User: My target is an SGNH hydrolase-type esterase domain-containing protein from Clostridia, and I have a 74-residue minibinder for it.

Target: MNDIGFAIRMNQGADAKKFKFIYELMINEALEKNKDLKLVLGEPFLFKITNNTPELGRDIVRDWDVWNGQLTERRQIVKELADKYNAVFVPYFEKFQEALKIAPPEHWSVDCIHATNAGHEIMARAWLECVTKAGFIEE

Starting binder: SNYYLKRFKLKNGKTISFITGPLPGSGPDSYVSATIDDDSDKPSAFVYIDEDGKIKLEFEKNVKILFLPLFFFS

A model of the two together, with the target as the first chain:
Amino acid sequence: MNDIGFAIRMNQGADAKKFKFIYELMINEALEKNKDLKLVLGEPFLFKITNNTPELGRDIVRDWDVWNGQLTERRQIVKELADKYNAVFVPYFEKFQEALKIAPPEHWSVDCIHATNAGHEIMARAWLECVTKAGFIEE
Amino acid sequence: SNYYLKRFKLKNGKTISFITGPLPGSGPDSYVSATIDDDSDKPSAFVYIDEDGKIKLEFEKNVKILFLPLFFFS
């Protein structure tokens, strides 16, 4: 878990460029396998929840301004890649900001990144709305 | 199951399966797929790092709509 290539380092100077490179590599790998794919990109998100998991190694609540600043960069990168590749962008961060008006963050996620079943329902409904509006599915 | 599964029944009678994961305390962090007229309960796309340290995306050839995995900070 802690050593998966998912470990994009937020406090190292070129991490946003590495994030964009890796994300774009996945897009190009997918399109090389099937150029007619309809791509959907999800806006990254974080929850401001005290993290008890030692493997994450950071107090996201204490350092929120740093984490949220780097998240904001990555939200913008995914939006730009969606435009570049004509993919559907699902605004998960914004959807979760709305959800936070009706329940605290612990309802939507167990920690800063892992959604609960309720959080995944938000994601599923936002996904369906966006792909339907874009005409990726007919109904 | 290690994955969240949501099925949507469309007006034309087709089913869309939205699969994302992992649920807390389960397997790999990043994969999602959705296809039209598919009642699968297993993910059809995932991301991993191979032995050479390269990021790989695998998905089944019948996938028509690919929801790319979310990258989270860890």

What is the site like?

Expert: It is a largely hydrophobic surface of helices and loops around a strand, target K38 to G42. The binder's sixth strand pairs with that strand, while its first two strands lie against the helix carrying target A124 and W127. All structures and binding effects here are computed, not measured.

User: The first trial combines L10->V, L57->G and L66->H. In strand 1, L10 grazes target I137 and E139. In strand 5, L57 contacts target A30 and K33. In strand 6, L66 rests on target L37 and L39 and pairs with the backbone of K38 and V40.

Expert: This is predicted to be strongly deleterious. No reliable pose emerges. Losing hydrophobic packing around the paired strands is a plausible cause, though the edits cannot be separated.

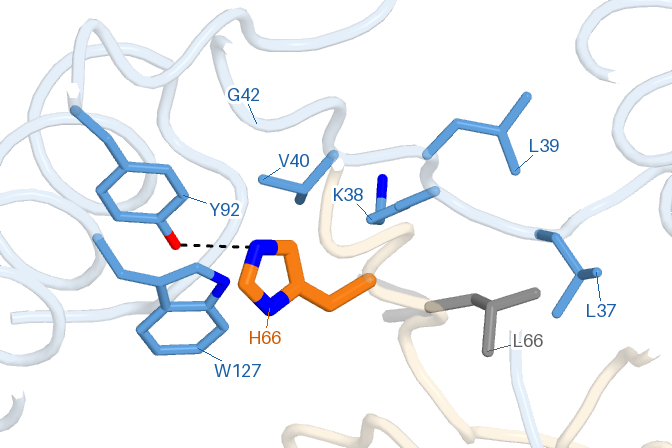
L66->H near target L37, L39 and V40, with the old side chain gray, the new one orange and target residues blue. These views use one predicted model apiece and draw its polar contacts as dashes; the discussion ignores those that don't recur across predictions.

User: What about the loop edits L23->I, P24->F and F72->L? L23 skims target N117 and H120, P24 touches target V110, and F72 meets target I113.

Expert: Together they are predicted to be neutral, and are not kept. Binder I23 and F24 find no lasting partners, while L72 moves to target I4, G5 and I8, perhaps offsetting the lost packing.

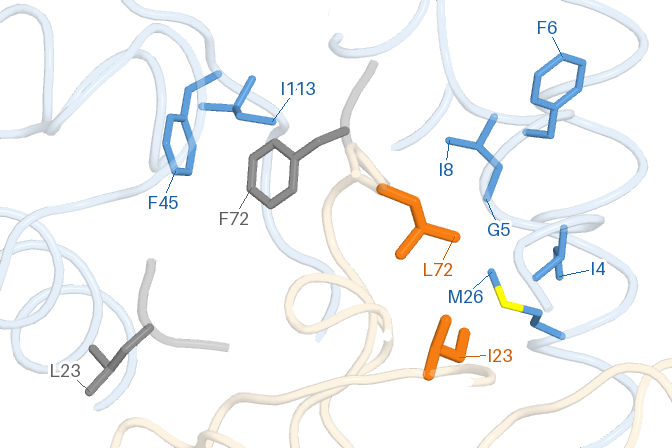
F72->L and L23->I, with target I4, G5, I8 and I113.

User: Next come K6->N, I16->M, L68->Y and L70->S, all in strands. K6 forms a salt bridge with target E121, and I16 touches target W127 and I137. L68 lies against target Y23, I27 and L41, and L70 against target G42, F45 and Y92.

Expert: The set is predicted to be deleterious. The pose becomes uncertain, so I can only suggest that losing the salt bridge or disturbing the leucines' packing contributes.

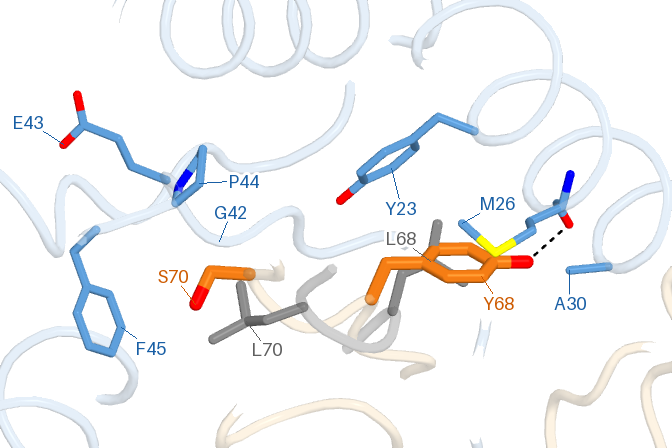
L68->Y and L70->S, with target Y23, M26, G42 and F45.

User: And L57->K alone, replacing the leucine against target A30?

Expert: It is predicted to be deleterious, leaving no dependable pose. A charged side chain probably suits this small nonpolar patch poorly.

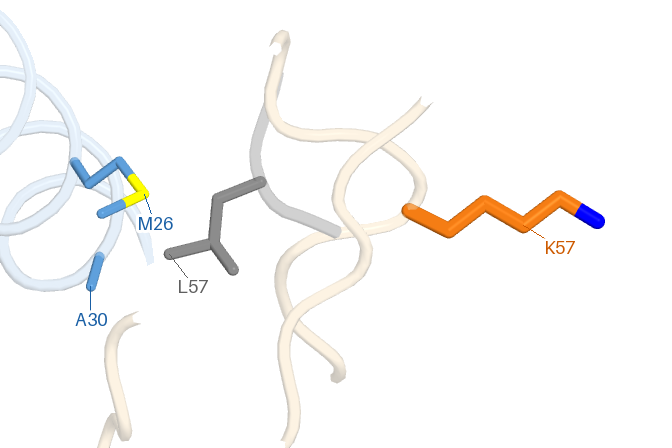
L57->K laid onto the earlier pose, beside target M26 and A30.

User: What does I36->D do? That loop isoleucine touches target I137.

Expert: The effect is predicted to be neutral, and the edit is dropped. Aspartate makes no steady contact, suggesting the original one is dispensable.

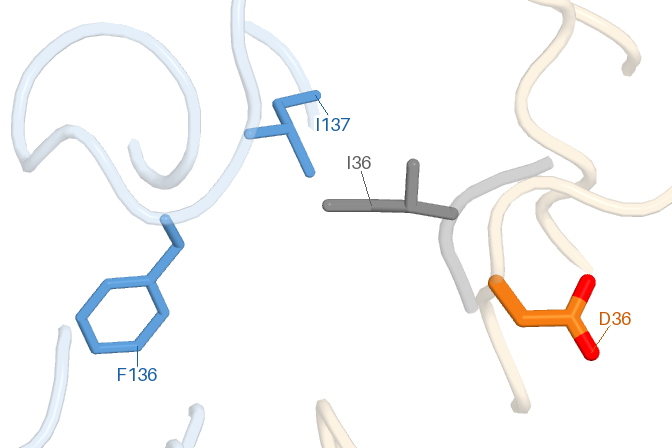
I36->D near target F136 and I137.

User: How about F59->D in strand 5, where the ring lies on target A30, K33 and L37?

Expert: That is predicted to be deleterious, so the starting design remains the current lead. No convincing pose appears. Despite the nearby target lysine, this spot seems to need nonpolar bulk.

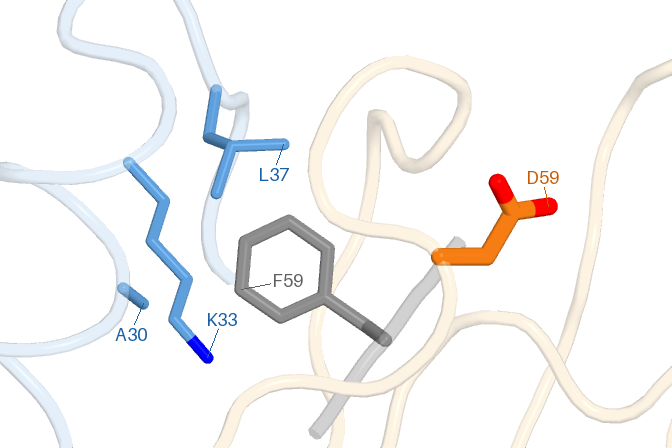
F59->D laid onto the earlier pose, beside target A30, K33 and L37.

User: Now P22->F, F67->S and P69->L. Loop residue P22 brushes target H120. In strand 6, F67 covers target V40, G42, Y92 and W127, and P69 touches target M26.

Expert: The combination is predicted to be beneficial and becomes the current lead. In a shifted pose, binder F22 meets target H114, and S67 hydrogen-bonds to target W127. Binder L69 takes over target G42, F45 and Y92 from binder L70, which moves to target Y23 and M26. Binder L68 gains a backbone bond to target G42. Removing proline may let the strand pairing extend, but no edit is isolated.

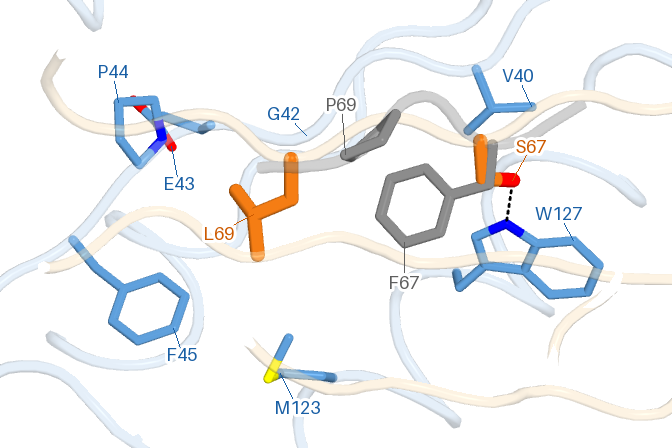
P69->L and F67->S, with target V40, G42, F45 and W127.

User: What of F18->V in strand 2? The ring sits on target M123, A124 and W127.

Expert: It is predicted to be neutral, and F18 stays. Valine retains target A124 and W127, and the pose adjusts so that binder T20 reaches target M123, which may compensate.

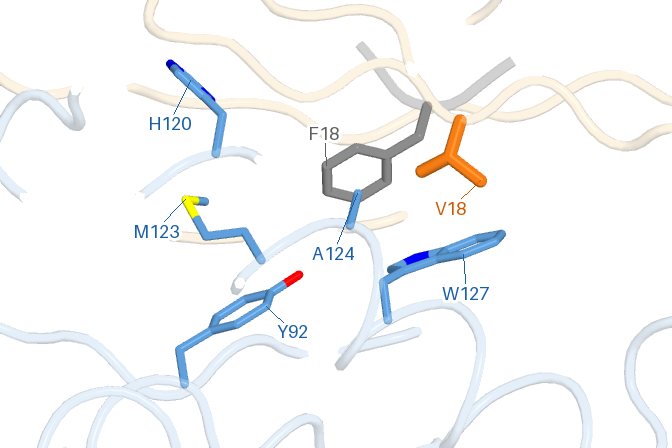
F18->V beside target M123, A124 and W127.

User: Then I49->R, E60->K and S67->F. Neither I49 in strand 4 nor loop residue E60 has a steady partner, while S67 bonds to target W127.

Expert: These are predicted to be beneficial, and all carry forward. The restored F67 covers target V40, Y92 and W127, while binder R49 and K60 make no stable contacts. Aromatic packing is a likely reason, though the added positive charge could also matter.

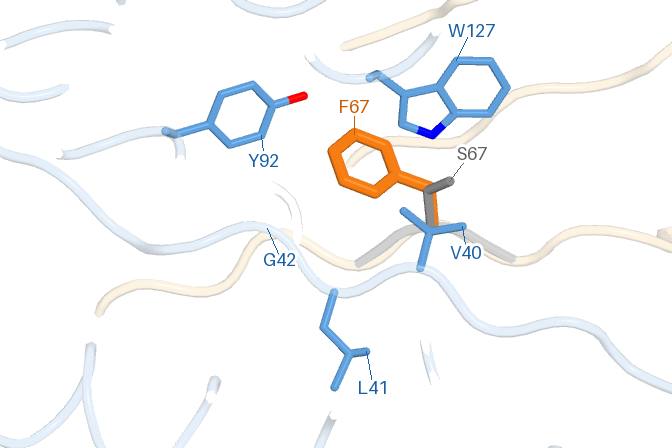
S67->F among target V40, Y92 and W127.

User: What about F59->W, L69->Q and F71->L? F59 contacts target A30, K33 and L37, L69 meets target G42 and Y92, and loop residue F71 touches target P44, F45 and I113.

Expert: This trial is predicted to be neutral, leaving the current lead unchanged. Tryptophan loses target L37. Glutamine keeps its predecessor's contacts, adding target M123 and a hydrogen bond to the E43 backbone. The new leucine meets target P44, L46, L71 and R74. Gains and losses may cancel.

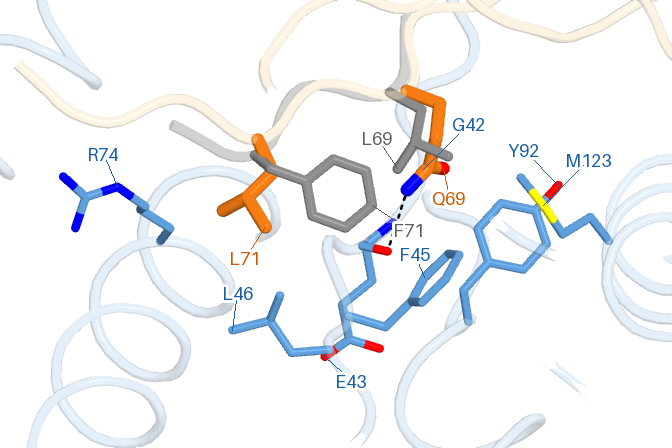
L69->Q and F71->L, with target E43, L46, R74 and Y92.

User: And F22->S, F67->H and F71->Q? These rings touch target H114, the patch around target W127, and target P44, F45 and I113, respectively.

Expert: They are predicted to be neutral and are not adopted. Serine only grazes target H114. Histidine preserves the ring packing and hydrogen-bonds to target Y92, while glutamine keeps target P44 and bonds to the F45 backbone. Polar bonds may make up for lost hydrophobic surface.

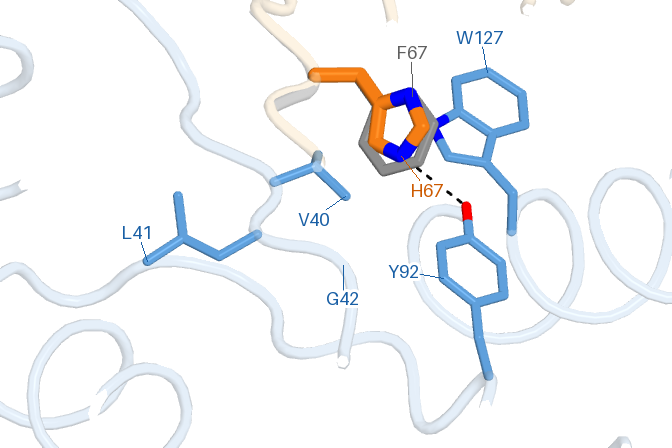
F67->H among target V40, Y92 and W127.

User: Next are G27->L, E51->K, F59->M and F72->L. Loop residues G27 and E51 lack steady contacts. F59 lies on target A30, K33 and L37, and F72 on target L46, W67, Q70, R74 and I113.

Expert: Predicted to be beneficial, this set becomes the current lead. Binder M59 keeps the same partners, and L72 moves to target F19 and I22, its backbone bonding to target R74. Binder L27 and K51 stay unengaged, but P28 and Y31 gain hydrogen bonds to target H114 and I113. Better-seated loops may explain the gain, with no single edit identifiable as the cause.

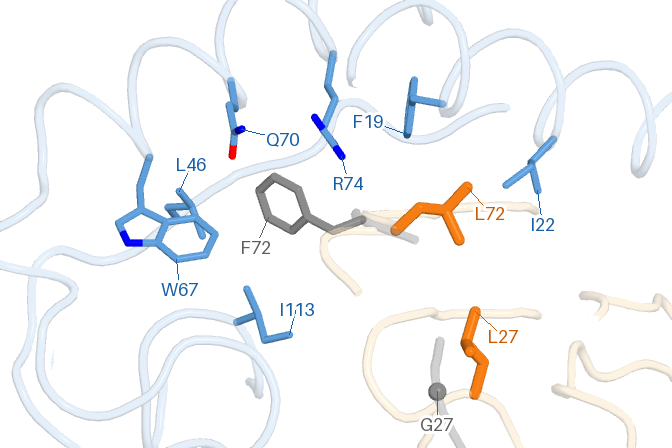
F72->L and G27->L, with target F19, I22, W67 and R74.

User: How do L57->R, E58->F and L72->E fare? L57 rests on target A30, its neighbor E58 skims target K33, and L72 touches target F19 and I22.

Expert: They are predicted to be strongly deleterious. Arginine forms a salt bridge with target E29, but phenylalanine finds no partner and glutamate loses target I22. Binder Y31 also loses contacts. Placing charges on two hydrophobic patches probably costs more than the bridge returns.

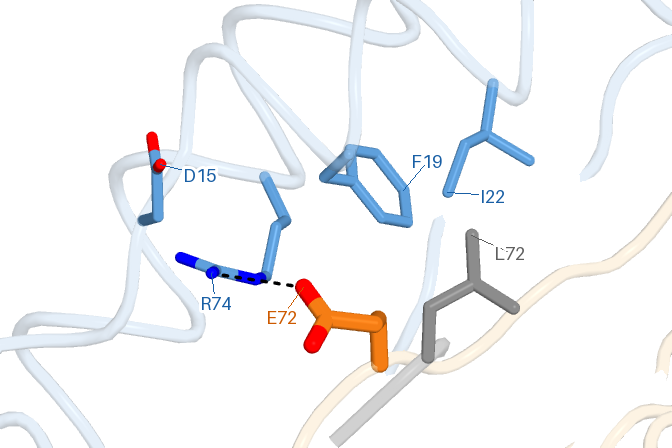
L72->E near target D15, F19, I22 and R74.

User: Consider E58->R, V63->D and L69->K. E58 brushes target K33, loop residue V63 bonds through its backbone to target N34, and L69 covers target G42, P44, F45 and Y92.

Expert: The result is predicted to be strongly deleterious. Arginine has no steady contact, aspartate keeps the backbone bond, and lysine sits among target G42, F45, Y92 and M123. Burying that charge may be costly, and binder P28, Y31 and F71 also lose hydrogen bonds.

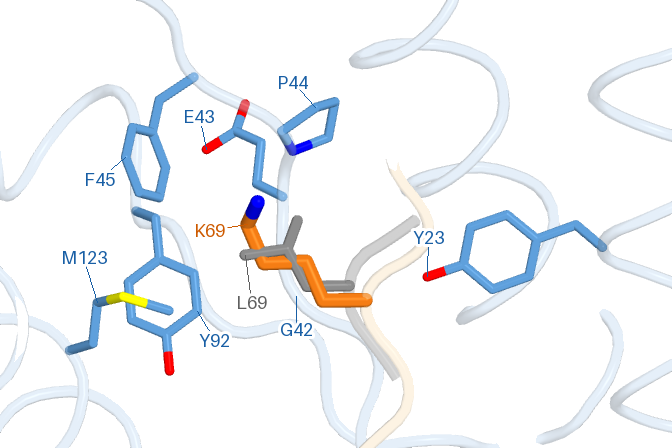
L69->K among target G42, F45, Y92 and M123.

User: What about L10->E? In the current lead, L10 touches target E138.

Expert: It is predicted to be deleterious. Glutamate contacts target I137 and bonds to the E138 backbone, but its charge may be unwelcome beside the target's acidic tail.

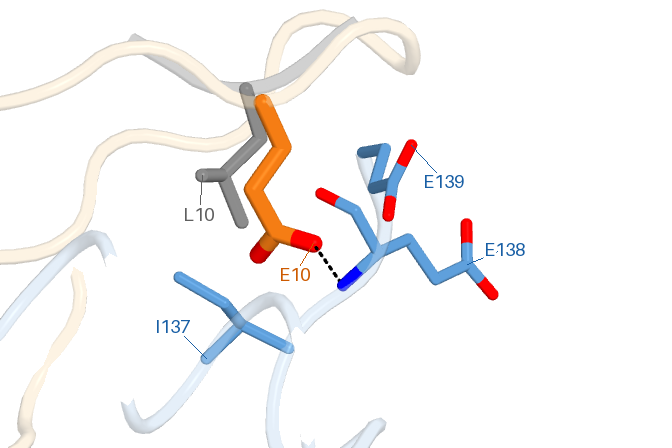
L10->E beside target I137, E138 and E139.

User: And E58->Q alone, at the glutamate that grazes target K33?

Expert: This edit is predicted to be beneficial and is kept. Glutamine has no steady partner, although binder L57 gains a backbone hydrogen bond to target E29. The contacts do not clearly explain the improvement.

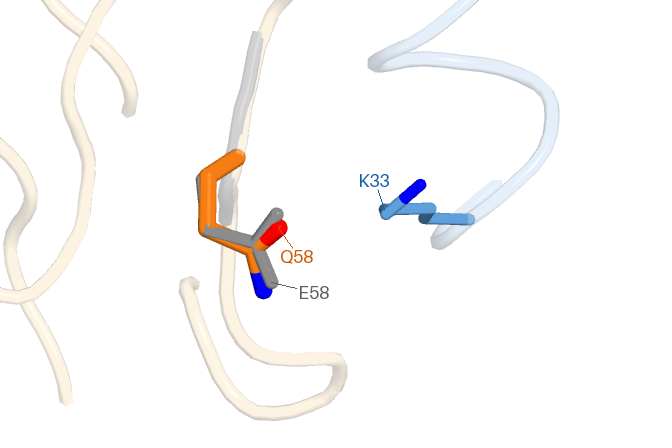
E58->Q near target K33.

User: What happens with Y31->G in strand 3? The tyrosine lies against target F45, H120 and M123 and hydrogen-bonds to the backbone of I113 and A115.

Expert: It is predicted to be strongly deleterious. Glycine keeps none of those contacts, suggesting that tyrosine anchors this region through both packing and hydrogen bonding. Glycine may also loosen the strand.

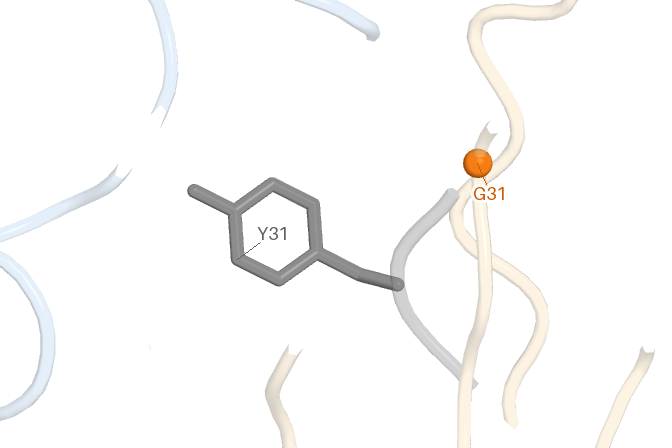
Y31->G, with the old binder laid onto the new pose and no target residue close enough to draw.

User: Which design comes out best overall?

Expert: The lead after E58->Q, which is predicted to be far better than the start. It carries P22->F, G27->L, I49->R, E51->K, E58->Q, F59->M, E60->K, P69->L and F72->L.

Final binder: SNYYLKRFKLKNGKTISFITGFLPGSLPDSYVSATIDDDSDKPSAFVYRDKDGKIKLQMKKNVKILFLLLFLFS

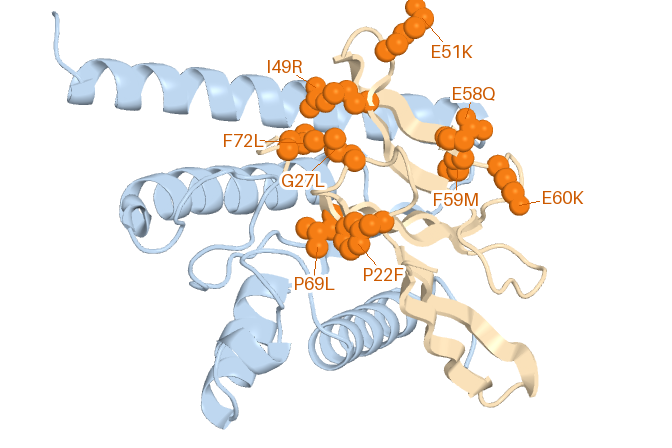
The final complex, with the target pale blue, the binder pale orange and side chains that differ from the start as orange spheres.

User: So what does this target want from a binder?

Expert: The predictions favor a strand, binder 64 to 68, paired with target K38 to G42 and surrounded by hydrophobic side chains at binder 66 to 70. They favor a ring at binder 67, leucine at 57, a sizeable nonpolar residue at 59 and tyrosine at 31. Leucines at binder 69 and 72 also fit, though that evidence comes from combined edits.

Binder 18 tolerates valine and 36 tolerates aspartate, while uncharged polar residues that form hydrogen bonds appear acceptable at 67, 69 and 71. The predictions disfavor removing the Y31 side chain or placing glutamate at binder 10, lysine at 57 or aspartate at 59. Less certainly, they also argue against charges at binder 69 and 72.